# Side-chain swaps in a nanobody against a GPW/gp25 family protein

The nanobody (VHH) covered a mostly helical surface of its target, a GPW/gp25 family protein. The site ran along one face of a long helix and extended onto a neighbouring helical segment and loop. All structures here were predicted, and every verdict on binding came from scoring their interfaces, with nothing measured.

Target sequence: MQIAFPYTFDANRSTALAIGPAHVRQMLEQLLFTMPGERVNRPDFGCGIQRMVFAPQSTEVMATLQALVESEIHRWMGDVISLRKLEVFSEDATLRVLLEYQLPRDNTVRAERFERTV

Starting binder sequence: QVQLVESGGGLVQPGGSLRLSCVDSRSIEGTLIPNWYRQAPGKERELVAALVDDGYTKYADSVKGRFTISRDNAKNTVYLQMRDLKPEDTAVYYCNLVYKETYEFSPWGQGTQVTVSS

Predicted complex (target, then binder):
Amino acid sequence: MQIAFPYTFDANRSTALAIGPAHVRQMLEQLLFTMPGERVNRPDFGCGIQRMVFAPQSTEVMATLQALVESEIHRWMGDVISLRKLEVFSEDATLRVLLEYQLPRDNTVRAERFERTV
Amino acid sequence: QVQLVESGGGLVQPGGSLRLSCVDSRSIEGTLIPNWYRQAPGKERELVAALVDDGYTKYADSVKGRFTISRDNAKNTVYLQMRDLKPEDTAVYYCNLVYKETYEFSPWGQGTQVTVSS
């Protein structure tokens, strides 16, 4: 049986456990690239951000779509990280996501980059 | 088809206030995300505020602390309360709805002119 996420974990358990940047990256990747409806028990989970490859690339459209992604990160991971910056853009069929976040425990700012060719 | 009508603009002195309204002939519930944009002469349209999810609100840095987006579902109306207005806020203001599940935008309305000058 294939799990809807690359790995299974309890969101409450992840919040209760102090986690490091590698785990945060895995959580972010899962949230960003899971299609809504893909997780049977949480059909509202997932940004399905790869859909942005087909969206108009105007500045105003991208600003609103980035706000939507920021909202999802806050909703599902707001107790794990403090998001500081998010940029999403596509070139040809490749989607790129740049983000900065701060871990509550050590207050360090970290950057992550994701790339997906659709 | 969604039809949005913006109103409430006008001429105001610096430091003044205006409340813009946006009325949709259909219900503004569920997965629709209200947004306000503005376009100054010769500039691209930019996001001003988005009321994304359960109180998660995004504002342009230039308006944080001065503008407030809200909605009244009983009246199918979205508001932008603008305080401490500045000449650089002069623009045509547009509201828009984004469908969360598809990332699609409603058609643009006519907008409402806001002019800030002494």

Residues were numbered sequentially along each chain, not by an antibody scheme. All swaps were in the binder, and each mutant was built on the best design so far.

## Gly30→Thr/Lys100→Glu

Gly30 in CDR1 had no stable contact, while Lys100 in CDR3 formed a salt bridge with target Glu72, close to the like charge of Arg75. When both swaps were introduced, the predicted complex was weaker, and the starting design stayed. The mutant could not be placed reliably on the target, so neither swap could be singled out.

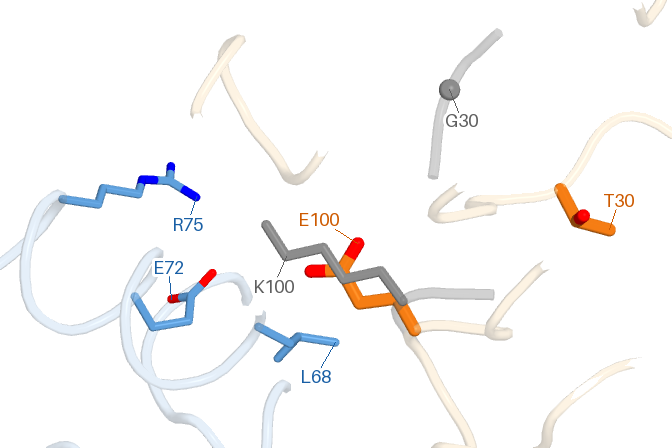
Lys100→Glu and Gly30→Thr with target Leu68, Glu72 and Arg75, showing old side chains in gray, new ones in orange and target residues in blue. Throughout, dashed lines are the polar contacts of just the one model drawn; some don't hold up in repeat predictions, and the text doesn't count them.

## Ile33→Pro

Ile33 in CDR1 rested against target Leu68. With proline there, predicted binding improved over the starting design, and the swap was kept. Pro33 made no lasting contact. Elsewhere, the backbone of binder Lys100 gained a hydrogen bond to target Arg51, and binder Tyr37 lost one to the backbone of target Glu60. The benefit may have come indirectly, from how the loops settled.

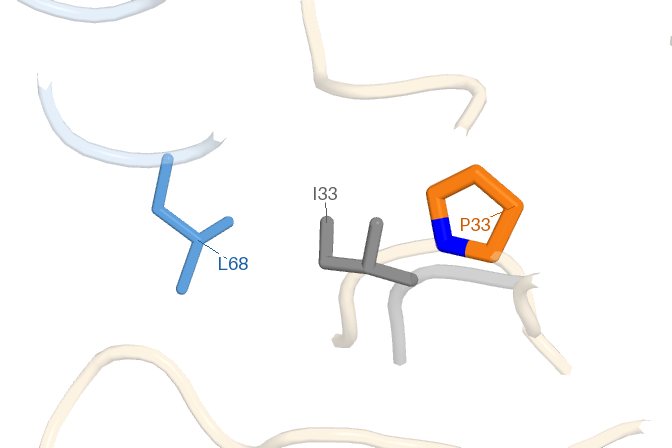
Ile33→Pro with target Leu68.

## Asp54→Trp

Asp54 in CDR2 lay against target Arg75. Computed affinity following the swap to tryptophan was about that of the best design so far, which was retained. Trp54 also leaned on Arg75, and its larger ring found no additional partner.

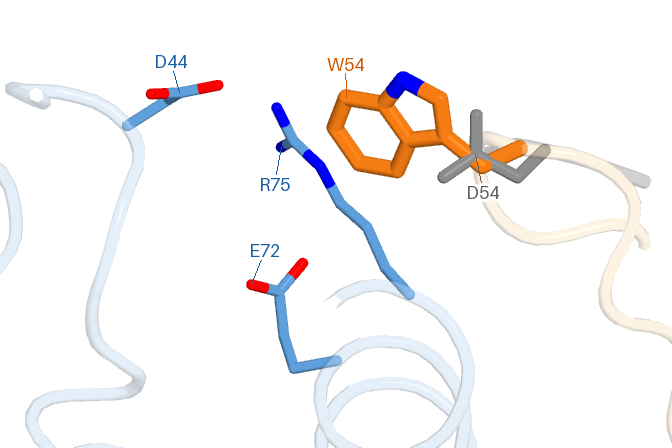
Asp54→Trp with target Asp44, Glu72 and Arg75.

## Asp54→Asn/Lys100→Glu/Tyr103→Phe

Asp54 touched target Arg75, and Lys100 paired with target Glu72. Tyr103 in CDR3 hydrogen-bonded to the target backbone at Cys47 and nestled among Arg51, Met52, Leu65 and Leu68. Set against the best design so far, the mutant was predicted to be an equivalent binder and was not adopted.

Asn54 bonded to the backbone of target Ser71, Glu100 lost the salt bridge, and Phe103 kept most of the packing without the Cys47 bond. Either the lost polar contacts mattered little or the changes offset one another.

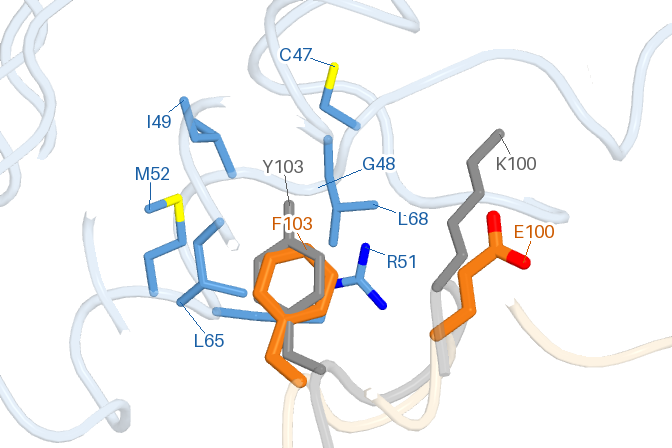
Tyr103→Phe and Lys100→Glu with target Cys47, Arg51, Met52, Leu65 and Leu68.

## Thr102→Asn

Thr102 in CDR3 only grazed target Arg51. Computationally, the binder carrying asparagine bound comparably to the best design so far, and threonine stayed. Asn102 brushed Arg51 just as lightly, consistent with a position at the rim of the interface.

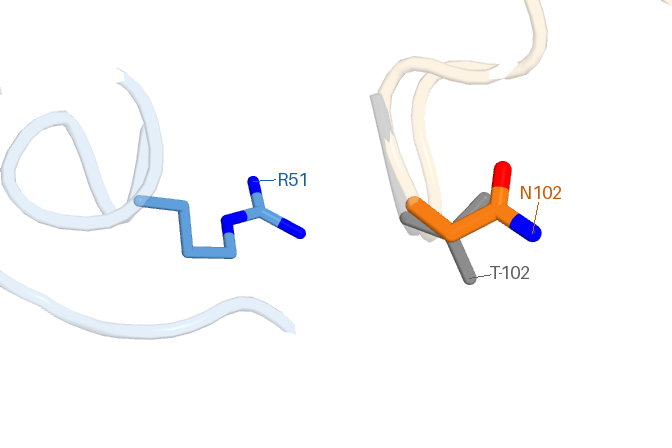
Thr102→Asn with target Arg51.

## Tyr103→Arg

Tyr103 bonded to target Cys47 and covered the patch formed by Arg51, Met52, Leu65 and Leu68. The model gave reason to expect weaker binding with arginine, which was dropped. Arg103 reached the backbone of target Gly46 and still touched Met52 and Leu68, but it brought a positive charge close to Arg51. Binder Lys100 also lost its hydrogen bond and salt bridge. Repulsion and poorer nonpolar packing probably both contributed.

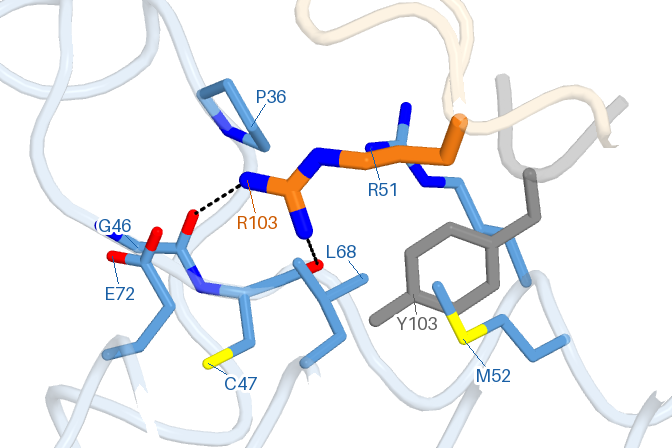
Tyr103→Arg with target Gly46, Cys47, Arg51, Met52 and Leu68.

## Pro33→Ser/Asp54→Trp

Pro33 had no regular partner, and Asp54 lay on target Arg75. With both swaps in place, the modelled complex was tighter, and this became the best design so far. Ser33 skimmed target Leu68, while Trp54 spread across target Ser71, His74 and Arg75. Since tryptophan alone had changed little, serine apparently mattered, either in itself or by letting the ring settle against the helix.

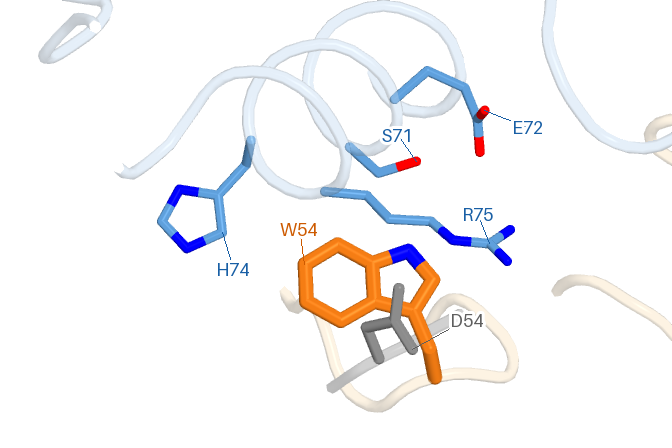
Asp54→Trp with target Ser71, Glu72, His74 and Arg75.

## Pro34→Ser/Ala50→Leu/Val98→Thr

Pro34 in CDR1 made no persistent contact, Ala50 in CDR2 scarcely reached target Ala67, and Val98 in CDR3 sat on target Thr64 and Leu68. Predicted binding improved over the best design so far, and all three swaps were carried forward.

Leu50 spanned target Thr64, Ala67 and Leu68, Thr98 kept the Leu68 contact, and Ser34 had no steady partner. Binder Leu32 now met Leu68 too, and Trp54 gained a hydrogen bond to target Ser71, although binder Val52 left Ser71 and Lys100 lost its salt bridge. Leucine plausibly filled a gap over the helix, but its share was not isolated.

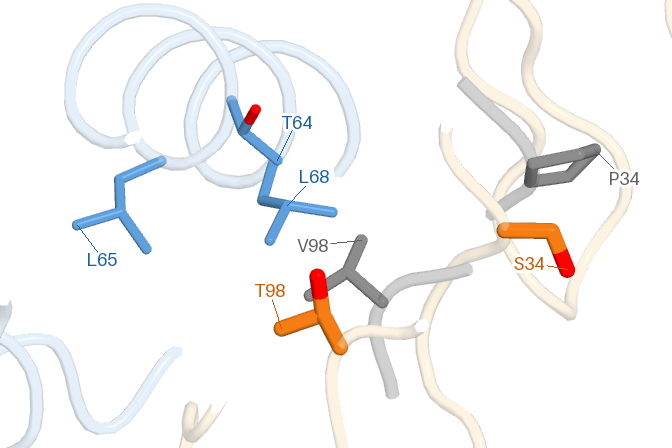
Val98→Thr and Pro34→Ser with target Thr64, Leu65 and Leu68.

## Phe105→Tyr

Phe105 in CDR3 pressed against target Val61, Thr64 and Leu65. Following the swap to tyrosine, computed affinity decreased, so phenylalanine was retained. Tyr105 touched target Pro56 and Val61 but no longer Thr64 or Leu65. The added hydroxyl, which needs room and a polar partner, may have displaced the ring from its largely nonpolar seat.

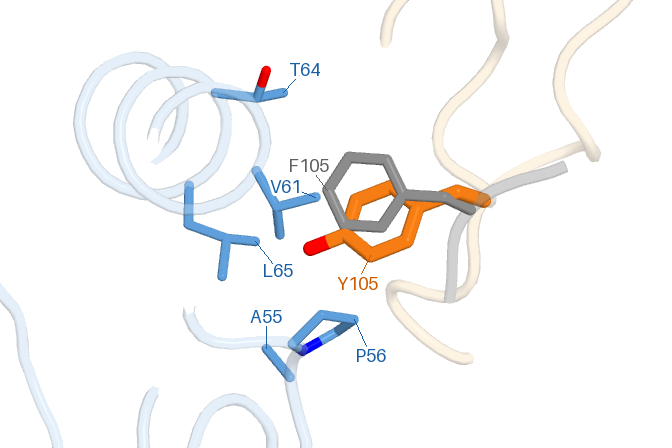
Phe105→Tyr with target Pro56, Val61, Thr64 and Leu65.

## Trp54→Gln

Trp54 hydrogen-bonded to target Ser71 and lay across Ser71 and Arg75. The glutamine mutant, set against the best design so far, was predicted to be a far weaker binder and was discarded. Gln54 made only glancing contact with Arg75. A flexible polar chain seemingly could not replace the broad face of a ring.

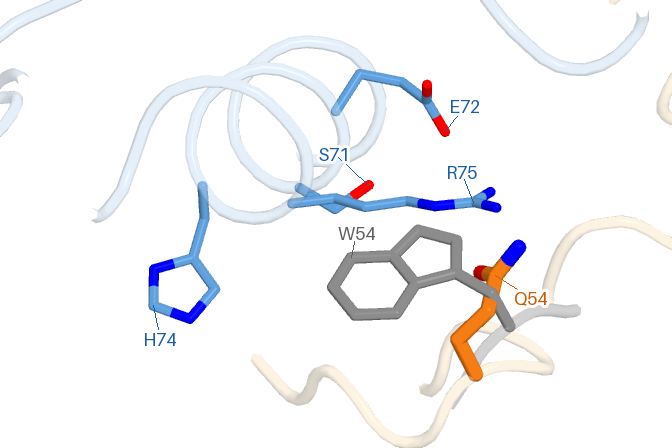
Trp54→Gln with target Ser71, Glu72, His74 and Arg75.

## Tyr103→Ile

At this stage Tyr103 bonded to the backbone of target Cys47 and rested on Arg51 and Met52. In the computation, the binder carrying isoleucine bound about as well as the best design so far, and tyrosine stayed. Ile103 kept the Arg51 and Met52 contacts without the hydrogen bond, suggesting that hydrophobic bulk mattered more here than the hydroxyl or aromaticity.

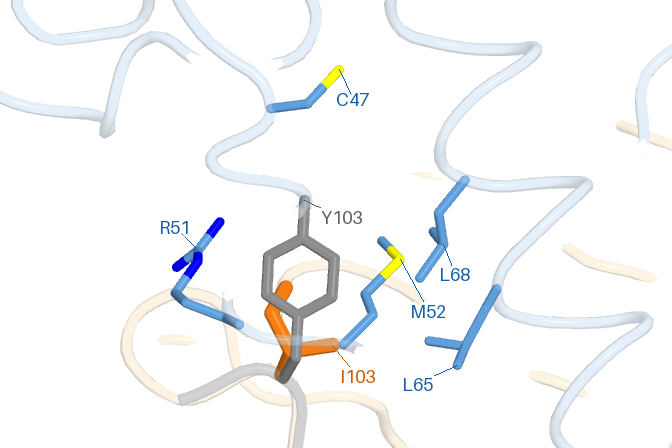
Tyr103→Ile with target Cys47, Arg51, Met52, Leu65 and Leu68.

## Trp54→Tyr

Trp54 covered target Ser71 and Arg75, with a hydrogen bond to the serine. Tyrosine was expected from the model to make binding neither stronger nor weaker, and it was not taken up. Tyr54 covered the same residues and bonded to the Ser71 backbone, so another large ring with a polar group appeared able to do the job.

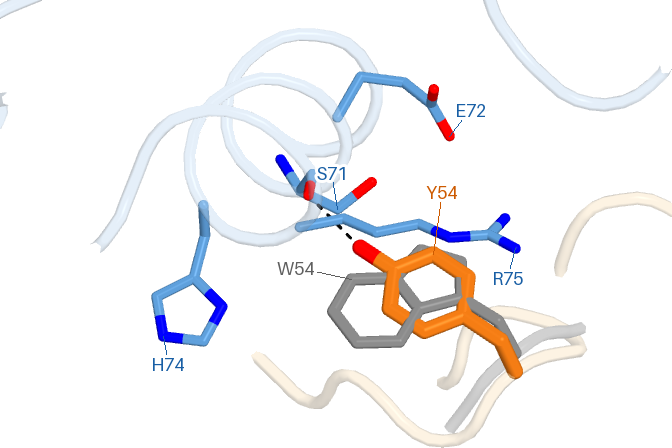
Trp54→Tyr with target Ser71, Glu72, His74 and Arg75.

## Tyr103→His

Tyr103 engaged target Arg51, Met52 and the backbone of Cys47. When histidine was introduced, the predicted complex was weaker, and the swap was rejected. His103 touched target Pro36 and Met52 but left Arg51 and Cys47. Hydrogen bonds from binder Lys100 to target Arg51 and from binder Glu44 to target Thr59 also disappeared. As isoleucine had been tolerated, histidine's polarity was a likelier cause than the missing Cys47 bond.

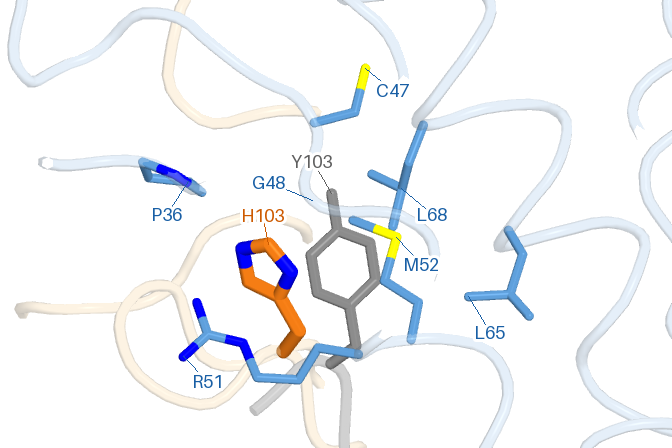
Tyr103→His with target Pro36, Cys47, Arg51 and Met52.

## Leu50→Asn/Thr98→Pro/Phe105→Val

Along the target helix, Leu50 touched Thr64, Ala67 and Leu68, Thr98 touched Leu68, and Phe105 touched Val61, Thr64 and Leu65. Predicted binding deteriorated sharply versus the best design so far, which stood. No trustworthy bound arrangement emerged. Lost nonpolar surface at positions 50 and 105, or backbone strain from proline, could each have contributed.

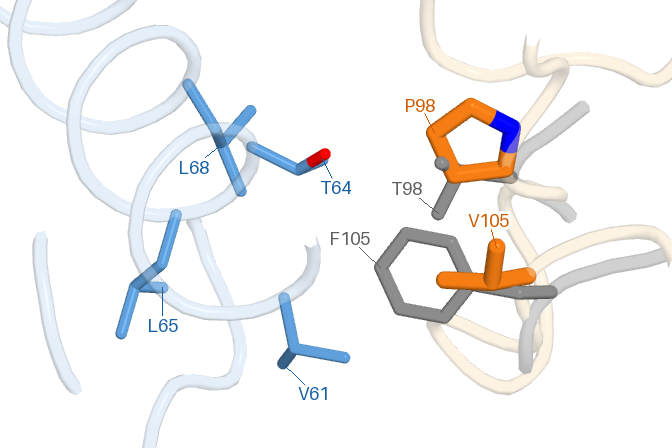
Phe105→Val and Thr98→Pro with target Val61, Thr64, Leu65 and Leu68.

## Ser33→Ile/Trp54→Asn

Ser33 lightly touched target Leu68, and Trp54 lay over target Ser71 and Arg75. Modelled affinity fell steeply following these swaps, and neither was kept. The binder's placement was too uncertain for contacts to be read. Removing the ring at position 54 had been costly before, though the restored isoleucine may also have played a part.

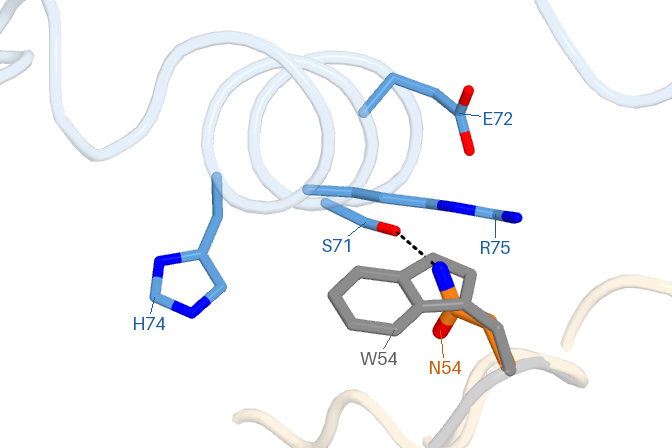
Trp54→Asn with target Ser71, Glu72, His74 and Arg75.

## Tyr56→Thr/Lys100→Gln

Tyr56 in CDR2 leaned on target Ser71 and His74, and the backbone of Lys100 bonded to target Arg51. Beside the best design so far, this mutant was computed to be a much weaker binder and was set aside. It had no dependable position on the target. Glutamine could in principle make the same backbone bond, so the lost ring was the likelier cause, but the swaps were not tested separately.

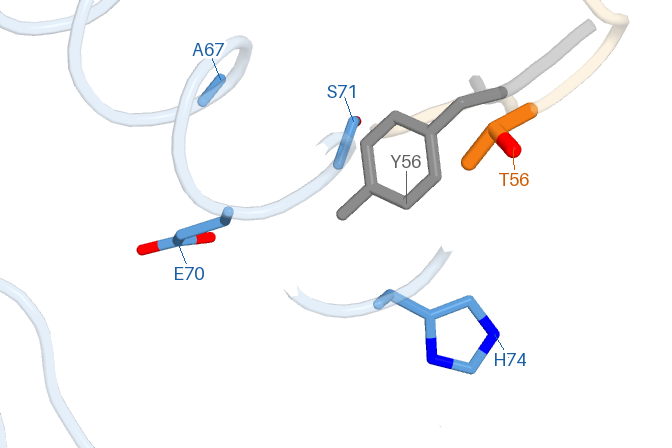
Tyr56→Thr with target Ala67, Glu70, Ser71 and His74.

## Leu50→Tyr/Thr98→Asn/Tyr103→Arg

Leu50 and Thr98 met the target helix around Leu68, while Tyr103 contacted target Cys47, Arg51 and Met52. Computationally, the mutant bound very unfavorably compared with the best design so far and went no further. The binder shifted, and none of the new side chains held a stable contact. Binder Tyr37 came off target Glu60, and binder Glu44 and Trp54 lost their hydrogen bonds. Crowding at position 50 may have compounded the charge problem seen earlier with Arg103.

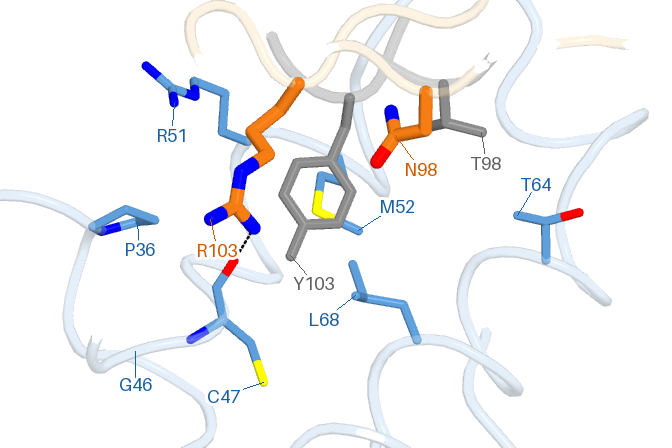
Tyr103→Arg and Thr98→Asn with target Cys47, Arg51, Met52, Thr64 and Leu68.

## Trp54→Asn/Tyr103→Phe

Trp54 sat on target Ser71 and Arg75, and Tyr103 on target Arg51 and Met52, with its bond to Cys47. The prediction pointed to weaker binding with this pair, which was not kept. Asn54 hydrogen-bonded to Ser71 but lacked the ring's packing. Phe103 lost the Cys47 bond while adding target Leu65 and Leu68, and binder Glu101 lost its backbone bond to Arg51. Given the earlier single swaps, position 54 probably accounted for more of the decline.

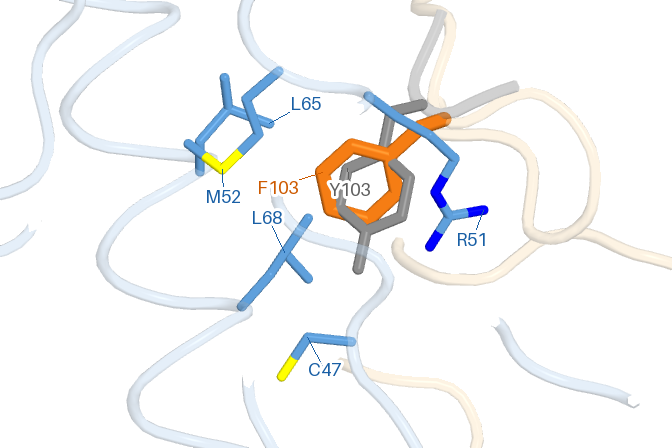
Tyr103→Phe with target Cys47, Arg51, Met52, Leu65 and Leu68.

## Thr102→Asn in a different background

Thr102 still made only marginal contact with target Arg51. When asparagine was introduced this time, the predicted complex was tighter, and the swap was kept. Asn102 itself hardly touched Arg51. Its neighbour Tyr103 gained packing against target Cys47 and Leu68, while binder Glu101 lost its backbone bond to Arg51. A small loop adjustment may have helped, but the contacts did not explain why the same swap had been neutral earlier.

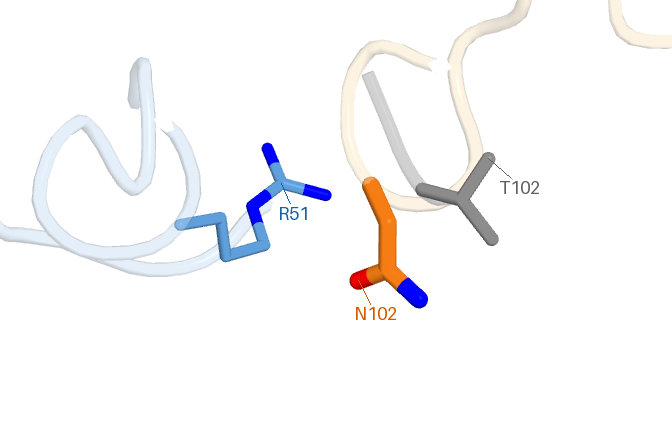
Thr102→Asn beside target Arg51.

## The resulting design

The best design overall carried Ile33→Ser/Pro34→Ser/Ala50→Leu/Asp54→Trp/Val98→Thr/Thr102→Asn. It was predicted to bind far better than the starting design, and its interface was modelled with confidence.

Its sequence: QVQLVESGGGLVQPGGSLRLSCVDSRSIEGTLSSNWYRQAPGKERELVALLVDWGYTKYADSVKGRFTISRDNAKNTVYLQMRDLKPEDTAVYYCNLTYKENYEFSPWGQGTQVTVSS

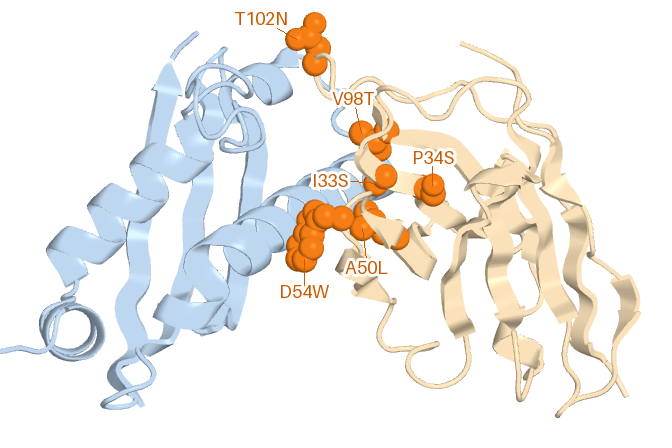
The whole final complex, with the target in pale blue, the binder in pale orange and side chains that differ from the start as orange spheres.

## What the predictions favored

The predictions favored continuous, mostly nonpolar cover of the long target helix. Binder Leu50, Leu32 and Thr98 gathered around target Leu68, and Phe105 suited the Val61, Thr64 and Leu65 patch better than tyrosine did. The binder's framework residues Tyr37, Glu44, Leu47 and Trp108 held the start of the helix, and Lys58 in CDR2 paired with target Glu70, though none of these was varied.

Over target Ser71, His74 and Arg75, the models preferred a large aromatic at binder position 54, either tryptophan or tyrosine, alongside Tyr56. Against target Arg51 and Met52, they preferred hydrophobic bulk at position 103, where isoleucine matched tyrosine. The hydrogen bond to target Cys47 and the salt bridge to target Glu72 both appeared dispensable. Binder positions 33 and 102 mattered despite little direct contact, so swaps that looked neutral were worth retrying once their surroundings had changed.

The choices to avoid, by these predictions, were arginine or histidine at 103, a smaller polar side chain in place of the ring at 54, a hydroxyl on the ring at 105, and combinations that stripped the packing at 50, 56 or 105.